# Tuning a nanobody against a GNAT family acetyltransferase

The target was a GNAT family acetyltransferase from Rhizobiaceae: MPVRIVAGQDVAIAGWAGEQLGVQFQEPYTAFGFVDASGSLCGACVLNDYYPGGNVEITYVGPQSITRRIASFMARFCFEELQATRVTAKTKRSNVTVRRLLPKGGFAFEYTQKRYFGPRSGDDALVFVLFRENAGKWLRRPSN

The starting binder was a 112-residue nanobody: EVQLVESGGGLVQAGGSLRLSCVASGIDYDMYFMAWYRQPPGNERDWVATIGKYRTRYADSVKGRFTVSRDNAKNTLYLQMNSLEPEDTATYYCWDFLQYIWGQGTLVTVSS

Backbone model:
């Protein structure tokens, strides 16, 4: 069964996401949970660092793969509900899987923040951006 | 099993008004991020209005005439349609962006 998206419980969801990553997300943020058929959280999306008309940062965490439904929802919330013009995603240099996935979603590499996540080069943050004008495939009319 | 059921459609004279409802079945439903779409006869579904956490948005063709709202205590989404025109004739559907489900539709016919 496809996962369901849960909203309206930002602190609990961001708390779960923070435990998965070993960090604590600071307010303000918005968070969405992804729950499996058993009702268990299997993923989360945390949105922060929001500037009206500009940036929002997105963090995705958990074992649930980002599906087209999840990507479309996140893009619509960021670009239409929040009216951001860019979405920022950061990942560790060592996270080859996410580094491969972000460009497929339309993200482009922007810069590196050395030692952002820790002391080694694998802990560098690679910063990717998705601009609104490159998000069109995620913002199409929902199919039947 | 969550289902969305629209109602309130019918035949109305041009210039008239209708209020559509979309009621969610199921326990603990949250109408967090919802939309109305419409499908004119023989055409594709067109976006009408969206209501999210922070804003409402409207297609240009309905701005000033239609108002989307919701009542989460009743698990109900509304579309107030004023100054109806024959071009508003369509089956109207509600859509839930979180649950990724359509309602079954309610027909609105606007006569000249």
């Amino acid at each position: 069964m496809p996962v369901r998206i849960v909203a309206g419980q930002d602190v609990a969801i961001a708390g779960w996401a923070g435990e998965q990553l070993g960090v604590q997300f600071q307010e303000p943020y918005t968070a969405f949970g992804f729950v499996d058929a058993s009702g268990s959280l299997c993923g989360a999306c945390v949105l922060n660092d929001y500037y009206p008309g500009g940036n929002v940062e997105i963090t995705y965490v958990g074992p649930q793969s980002i599906t087209r439904r999840i990507a479309s929802f996140m893009a619509r919330f960021c670009f239409e509900e929040l009216q951001a013009t860019r979405v920022t995603a950061k990942t560790k240099r060592s996270n080859v899987t996410v580094r491969r996935l972000l460009p497929k979603g339309g993200f482009a590499f922007e810069y590196t923040q050395k030692r952002y996540f820790g002391p080694r080069s694998g802990d560098d943050a690679l910063v990717f951006v998705l601009f609104r004008e490159n998000a069109g495939k995620w913002l199409r009319r929902p199919s039947n | 099993e969550v289902q969305l059921v629209e109602s309130g459609g019918g035949l109305v004279q041009a210039g008239g008004s209708l209020r559509l409802s979309c009621v969610a079945s199921g326990i603990d439903y949250d109408m967090y991020f919802m939309a109305w779409y419409r499908q004119p006869p023989g055409n594709e579904r067109d976006w009408v209005a969206t209501i999210g956490k922070y804003r409402t948005r409207y297609a240009d063709s309905v701005k000033g005439r239609f108002t989307v709202s919701r009542d989460n205590a009743k698990n109900t989404l509304y579309l107030q349609m004023n100054s109806l025109e024959p071009e508003d004739t369509a089956t109207y559907y509600c859509w839930d962006f979180l649950q990724y489900i359509w309602g079954q539709g309610t027909l609105v016919t606007v006569s000249s």

The site centred on a helical stretch of the target, where hydrophobic Phe73, Phe77 and Leu82 lay among charged Arg69, Arg76, Glu80 and Glu81. Strand residues Ile5 and Phe32, nearby loops and the C-terminal tail completed it. Numbering is sequential along each chain, with no antibody scheme applied.

All structures and outcomes here were computed rather than measured. Each variant was built on the working design, the best so far.

## 1. p.Arg57His

Binder Arg57, in CDR2, formed a salt bridge with target Glu80. Following the substitution, predicted binding was sharply reduced. No reliable pose emerged, but losing the charge pair may have contributed.

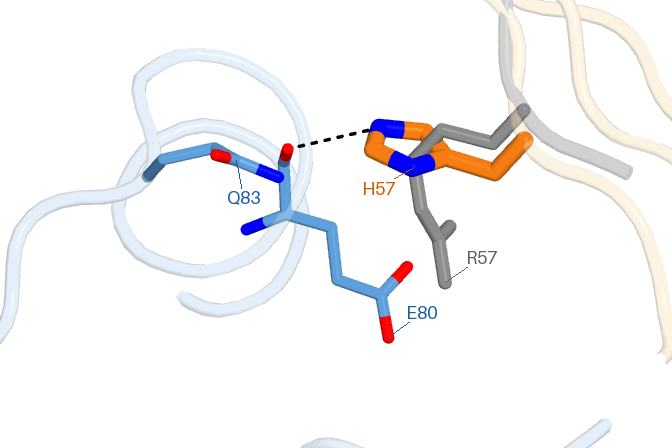
The p.Arg57His substitution, old side chain gray and new orange, with target Glu80 and Gln83 in blue. These views use one predicted model apiece and draw its polar contacts as dashes; only those that persist from model to model count as bonds in the text.

## 2. p.Tyr54Ile

Tyr54 in CDR2 rested against target Glu81 and Leu82, its backbone hydrogen-bonded to Glu81. The predicted advantage went to the working design. Isoleucine kept the Glu81 contacts but lost Leu82, perhaps for lack of reach.

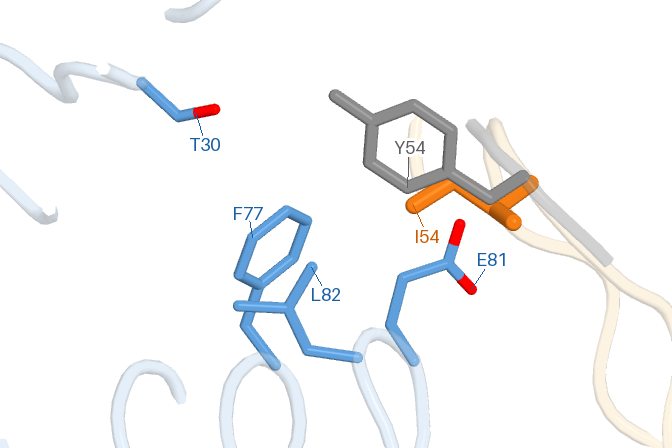
The p.Tyr54Ile substitution beside target Phe77, Glu81 and Leu82.

## 3. p.Trp95Met/p.Phe97Gln/p.Gln99Ala

In CDR3, Trp95 touched target Pro142, Phe97 lay against target Phe73 and Arg76, and Gln99 grazed the surface. Relative to the working design, the variant was predicted to be far worse. It could not be placed confidently, possibly because so much aromatic surface had gone.

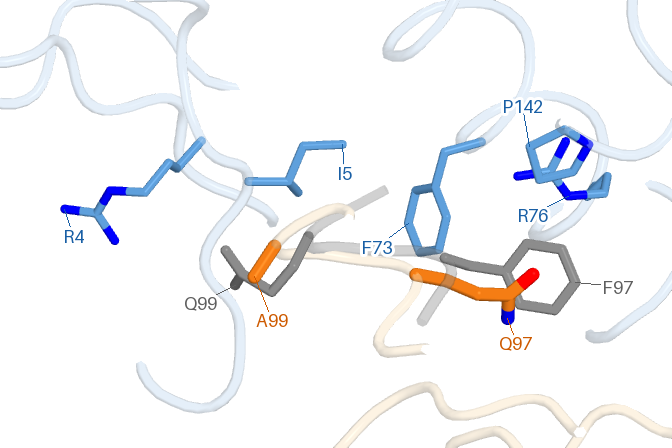
The p.Phe97Gln/p.Gln99Ala substitutions with target Ile5, Phe73, Arg76 and Pro142.

## 4. p.Tyr54Phe/p.Arg55Ser/p.Tyr100Ile

Next to binder Tyr54, Arg55 contacted target Gln83 and hydrogen-bonded to the Glu81 backbone, while CDR3's Tyr100 touched target Arg69. After these substitutions, modelled binding fell steeply. Phe54 and Ile100 kept their predecessors' partners. Ser55 bonded to Glu81 but lacked arginine's packing, making it a plausible cause.

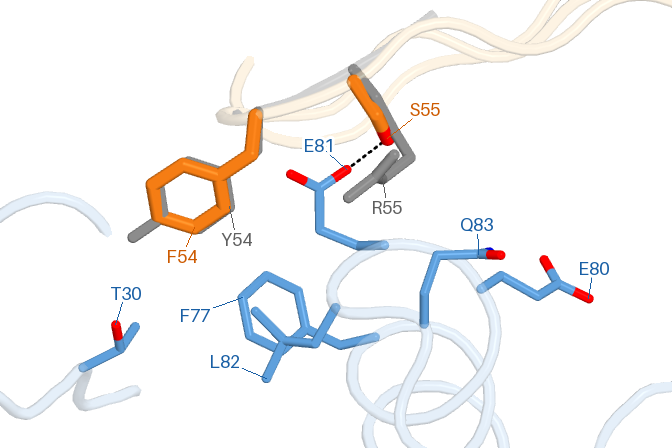
The p.Tyr54Phe/p.Arg55Ser substitutions near target Phe77, Glu81, Leu82 and Gln83.

## 5. p.Tyr32Pro/p.Tyr54Phe/p.Phe97Leu

CDR1's Tyr32 covered target Ala7, Phe32 and Phe77, while binder Tyr54 and Phe97 met the helical stretch. The prediction strongly favored the working design. Without a dependable pose, the loss could not be traced, though proline may have distorted CDR1.

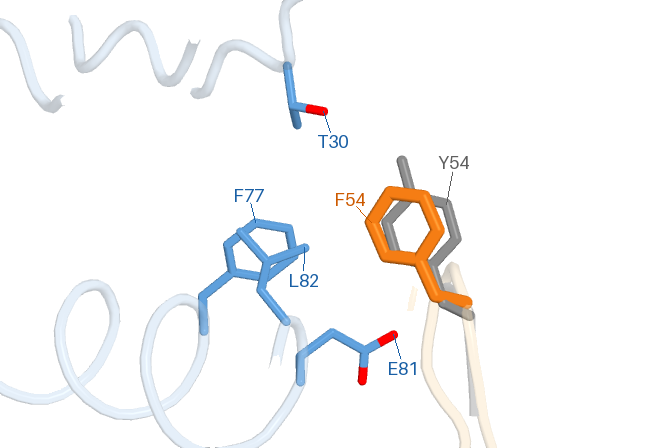
The p.Tyr54Phe substitution with target Phe77, Glu81 and Leu82.

## 6. p.Gln99Leu

Binder Gln99 only brushed target Arg4, Ile5 and Arg69. The variant was computed to be about equivalent and was not kept. Leucine merely grazed Arg69, suggesting a peripheral position.

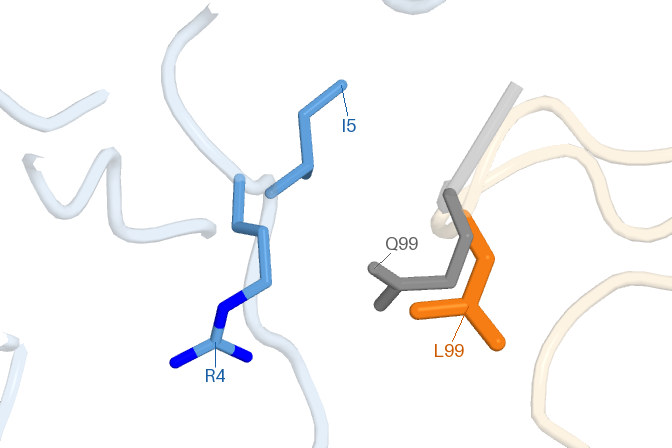
The p.Gln99Leu substitution beside target Arg4 and Ile5.

## 7. p.Gly52Ala

CDR2's Gly52 made scant contact with target Glu81. With alanine there, predicted binding dropped heavily. The pose was uncertain, so contacts offered no explanation. A methyl group might crowd the loop or restrict its backbone.

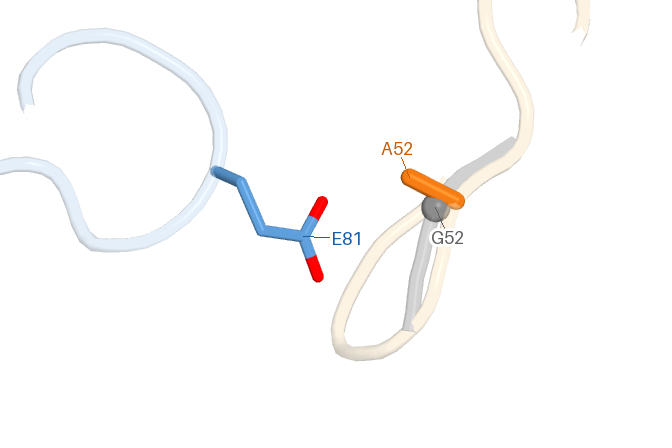
The p.Gly52Ala substitution next to target Glu81.

## 8. p.Phe33Leu/p.Tyr54Trp/p.Tyr100Ser

CDR1's Phe33 spanned target Phe73, Arg76, Phe77 and Glu81, while binder Tyr54 and Tyr100 reached target Leu82 and Arg69. The working design held the predicted advantage. Trp54 added target Phe77 and Ser100 kept Arg69, but Leu33 retained only Phe73. Thinner central packing may have outweighed the gains.

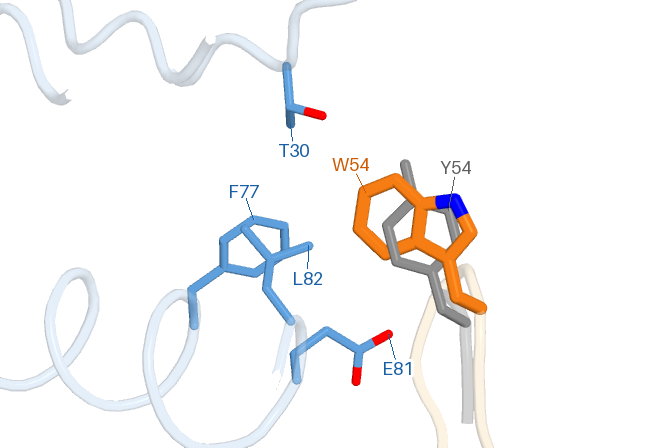
The p.Tyr54Trp substitution near target Phe77, Glu81 and Leu82.

## 9. p.Lys53Arg/p.Tyr54His/p.Tyr100Ser

Binder Tyr54 and Tyr100 changed again, now with Lys53, which formed a salt bridge to target Asp10. The computed result was far worse. Arg53 kept the bridge and Ser100 still touched target Arg69, whereas His54 stopped packing against target Glu81 and Leu82. That may explain part of the drop.

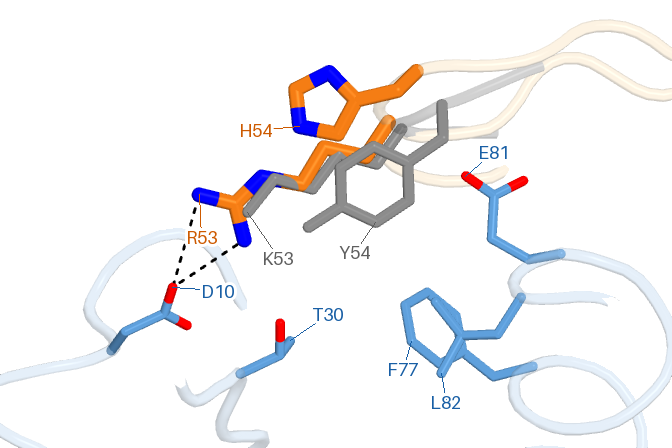
The p.Lys53Arg/p.Tyr54His substitutions with target Asp10, Glu81 and Leu82.

## 10. p.Lys53Trp/p.Arg57His/p.Phe97Glu

Binder Lys53 and Arg57 paired with target Asp10 and Glu80, and binder Phe97 leaned on target Phe73 and Arg76. Following these substitutions, predicted binding was enhanced, and the variant became the working design.

The pose shifted and both salt bridges disappeared. Trp53 met target Ala7, while His57 touched target Glu80 and hydrogen-bonded to Glu81. Glu97 kept Phe73 and formed a salt bridge with Arg76, placing a complementary charge where a neutral ring had been. Binder Leu98 gained a backbone-to-backbone hydrogen bond with target Ile5, and binder Tyr32 left target Phe32 and Phe77.

No single substitution can take the credit. Since p.Arg57His had fared badly alone, its effect apparently depended on its companions or the new pose.

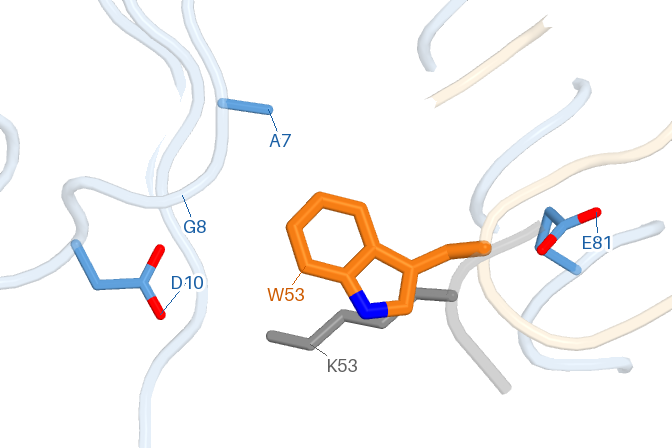
The p.Lys53Trp substitution among target Ala7, Gly8, Asp10 and Glu81.

## 11. p.Tyr29Lys

Tyr29 in CDR1 had no consistent contact with the target. The predicted advantage went to the variant, which was carried forward. Lys29 made no lasting contact either, but binder Trp53 gained target Gly8, while binder Tyr32 and Phe33 lost target Ala7 and Glu81, respectively. These changes did not clearly explain the gain, which may have been indirect.

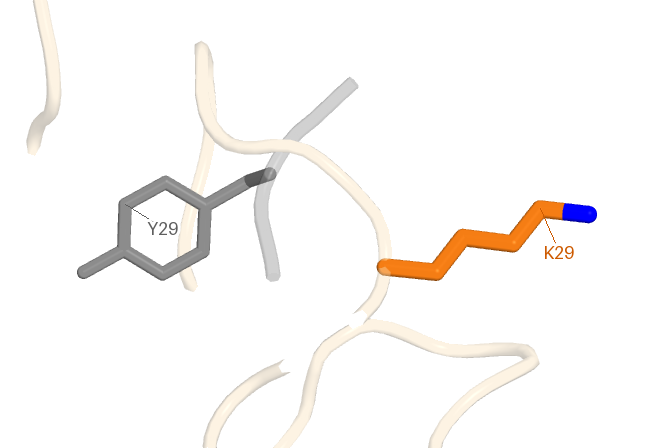
The p.Tyr29Lys substitution, with the old binder overlaid on the new pose and no target residue near enough to draw.

## 12. p.Phe33Tyr

Binder Phe33 now sat against target Phe32, Phe73 and Phe77. Compared with the working design, the variant was predicted to be worse. Tyr33 traded target Phe32 for Glu81, and binder Trp53 also lost Phe32. A polar hydroxyl probably suited this hydrophobic cluster poorly.

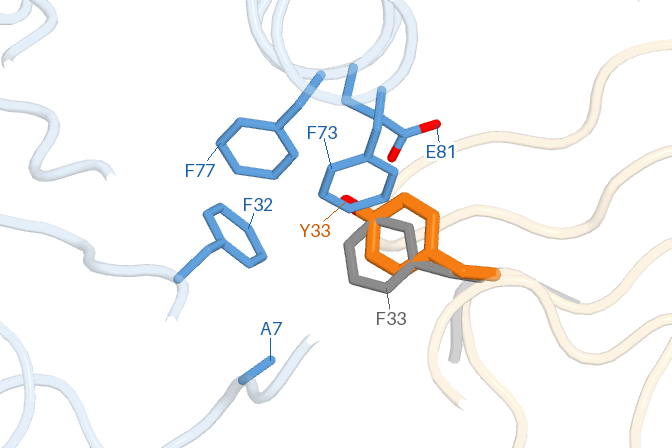
The p.Phe33Tyr substitution with target Phe32, Phe73, Phe77 and Glu81.

## 13. p.Leu98Gly

Binder Leu98 nestled against target Ile5 and Phe73. With its side chain removed, modelled binding was reduced. Gly98 preserved the backbone bond to Ile5 but none of the packing, suggesting that the hydrophobic bulk mattered.

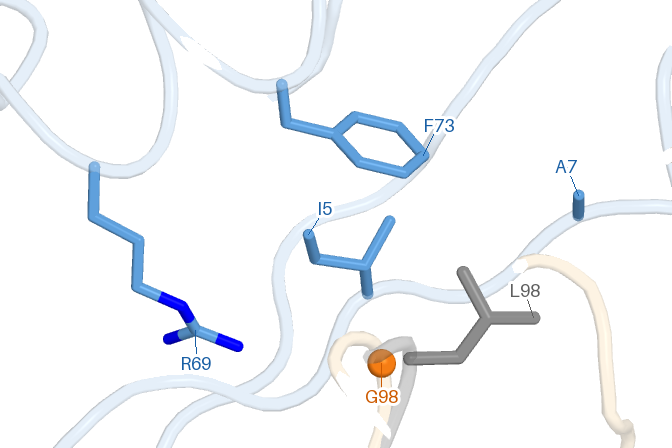
The p.Leu98Gly substitution beside target Ile5 and Phe73.

## 14. p.Gly52Ser/p.Tyr54His/p.Arg55Lys

These CDR2 residues gathered around target Glu81, with Tyr54 also covering target Phe77 and Leu82. The working design came out ahead in the prediction. Ser52 gained a hydrogen bond to Glu81, but binder His57 lost its own and Lys55 lacked arginine's bond to the backbone. His54 also left the hydrophobic pair. Any of these losses could have contributed.

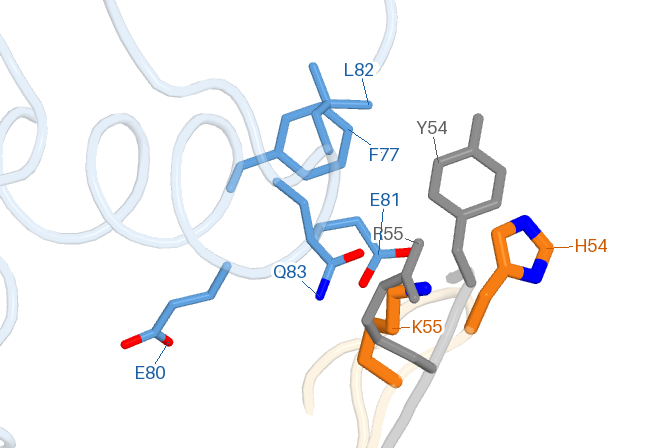
The p.Tyr54His/p.Arg55Lys substitutions near target Phe77, Glu81, Leu82 and Gln83.

## 15. p.Gln99Tyr

Binder Gln99 still skimmed target Arg4 and Ile5. Predicted binding was roughly equivalent, so the working design stayed. Tyr99 settled against Arg4 while binder Tyr100 lost target Pro2, perhaps an even trade.

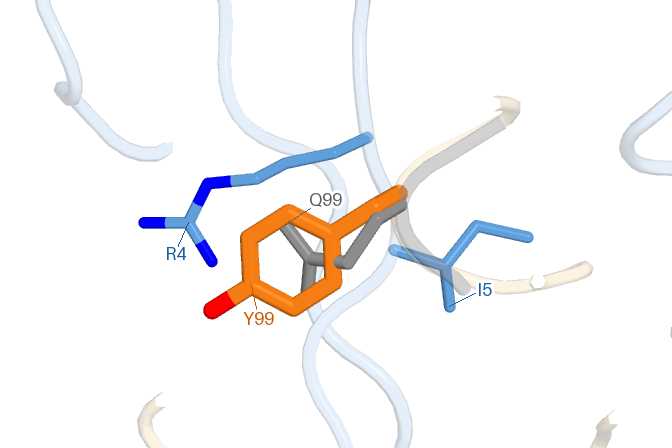
The p.Gln99Tyr substitution with target Arg4 and Ile5.

## 16. p.Gly52Ser/p.Glu97Asp/p.Leu98Arg

Binder Gly52 bordered target Glu81, Glu97 paired with target Arg76, and Leu98 covered target Ile5 and Phe73. Following the substitutions, predicted binding was greatly reduced. Asp97 and Arg98 kept those partners, and Ser52 again bonded to Glu81 as binder His57 lost its bond. The contacts hardly explained so large a fall, though arginine's charge may have been costly on a hydrophobic patch.

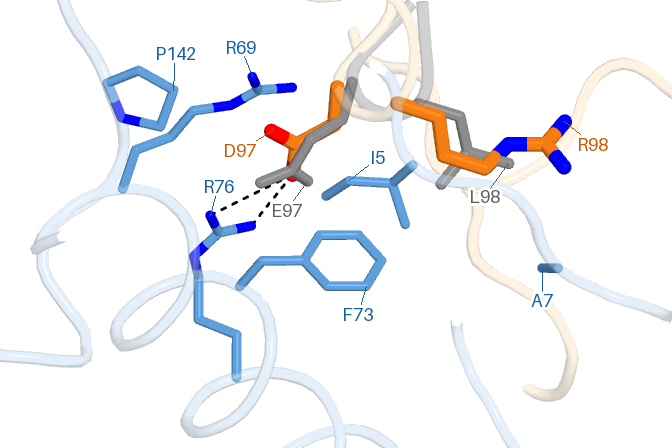
The p.Glu97Asp/p.Leu98Arg substitutions among target Ile5, Arg69, Phe73 and Arg76.

## 17. p.Phe33Lys

Binder Phe33 faced the target's phenylalanine cluster. The working design had a large predicted advantage. Lys33 only grazed target Phe73 and Arg76, and binder Trp53 slipped off target Ala7 and Gly8. A flexible, charged chain apparently could not replace the ring.

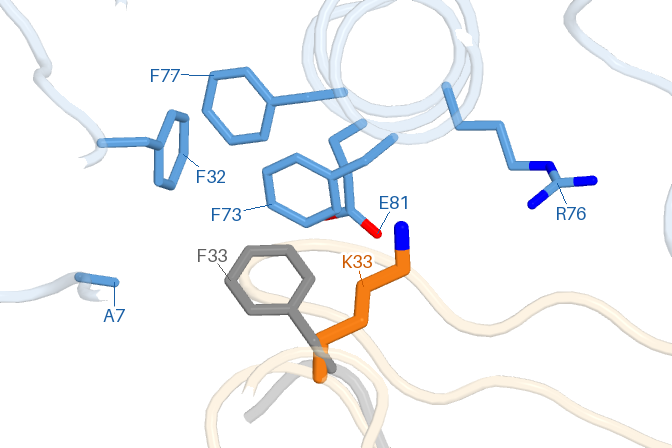
The p.Phe33Lys substitution with target Phe32, Phe73, Arg76 and Phe77.

## 18. p.Phe33Leu/p.Trp53Arg/p.His57Arg

Alongside binder Phe33, Trp53 stretched across target Ala7, Gly8, Thr30, Phe32 and Phe77, while binder His57 bonded to target Glu81. The variant was computed to be far worse. The pose shifted, and Arg57 regained target Glu80 as a salt-bridge partner but approached the target's like-charged Arg141. Arg53 lost all of tryptophan's packing, and Leu33 kept only Phe73 of the cluster. Lost aromatic coverage probably contributed.

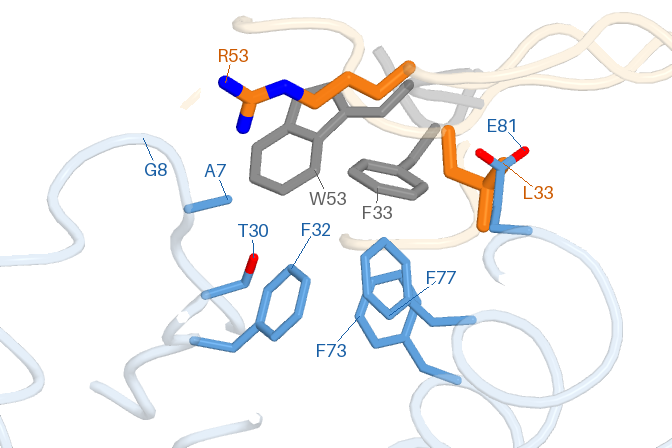
The p.Phe33Leu/p.Trp53Arg substitutions near target Ala7, Gly8, Phe32, Phe73 and Phe77.

## The final design and what the target wants

The best design was variant 11, carrying p.Tyr29Lys/p.Lys53Trp/p.Arg57His/p.Phe97Glu. It had a confidently modelled interface and was predicted to bind far better than the start.

Final sequence: EVQLVESGGGLVQAGGSLRLSCVASGIDKDMYFMAWYRQPPGNERDWVATIGWYRTHYADSVKGRFTVSRDNAKNTLYLQMNSLEPEDTATYYCWDELQYIWGQGTLVTVSS

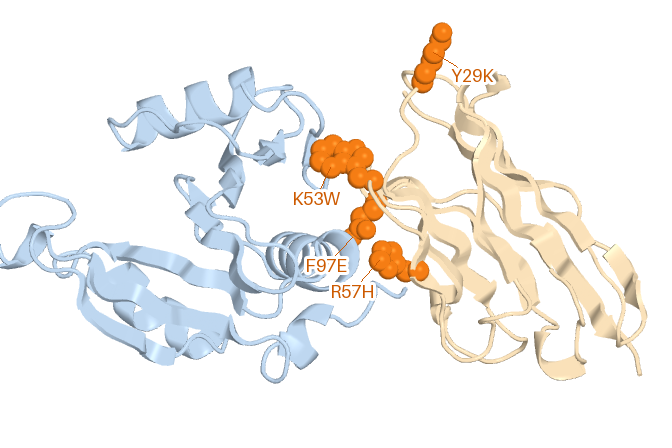
The final complex, target pale blue and binder pale orange, with side chains that differ from the start as orange spheres.

The predictions favored a hydrophobic centre: binder Phe33 against the target's phenylalanines, Trp53 reaching from target Ala7 to Phe77, Tyr54 over target Phe77 and Leu82, and Leu98 against target Ile5 and Phe73. Around it they favored matched polar groups, with binder Arg55 and His57 hydrogen-bonding to target Glu81 and binder Glu97 pairing with target Arg76. Trp53, His57 and Glu97 were supported only as a set. Binder Lys29 helped without steady contact, and position 99 tolerated both leucine and tyrosine.

The predictions argued against a hydroxyl or positive charge at binder position 33, alanine in place of Gly52, isoleucine at 54 and glycine at 98. They also cautioned against replacing binder Arg57 with histidine in isolation.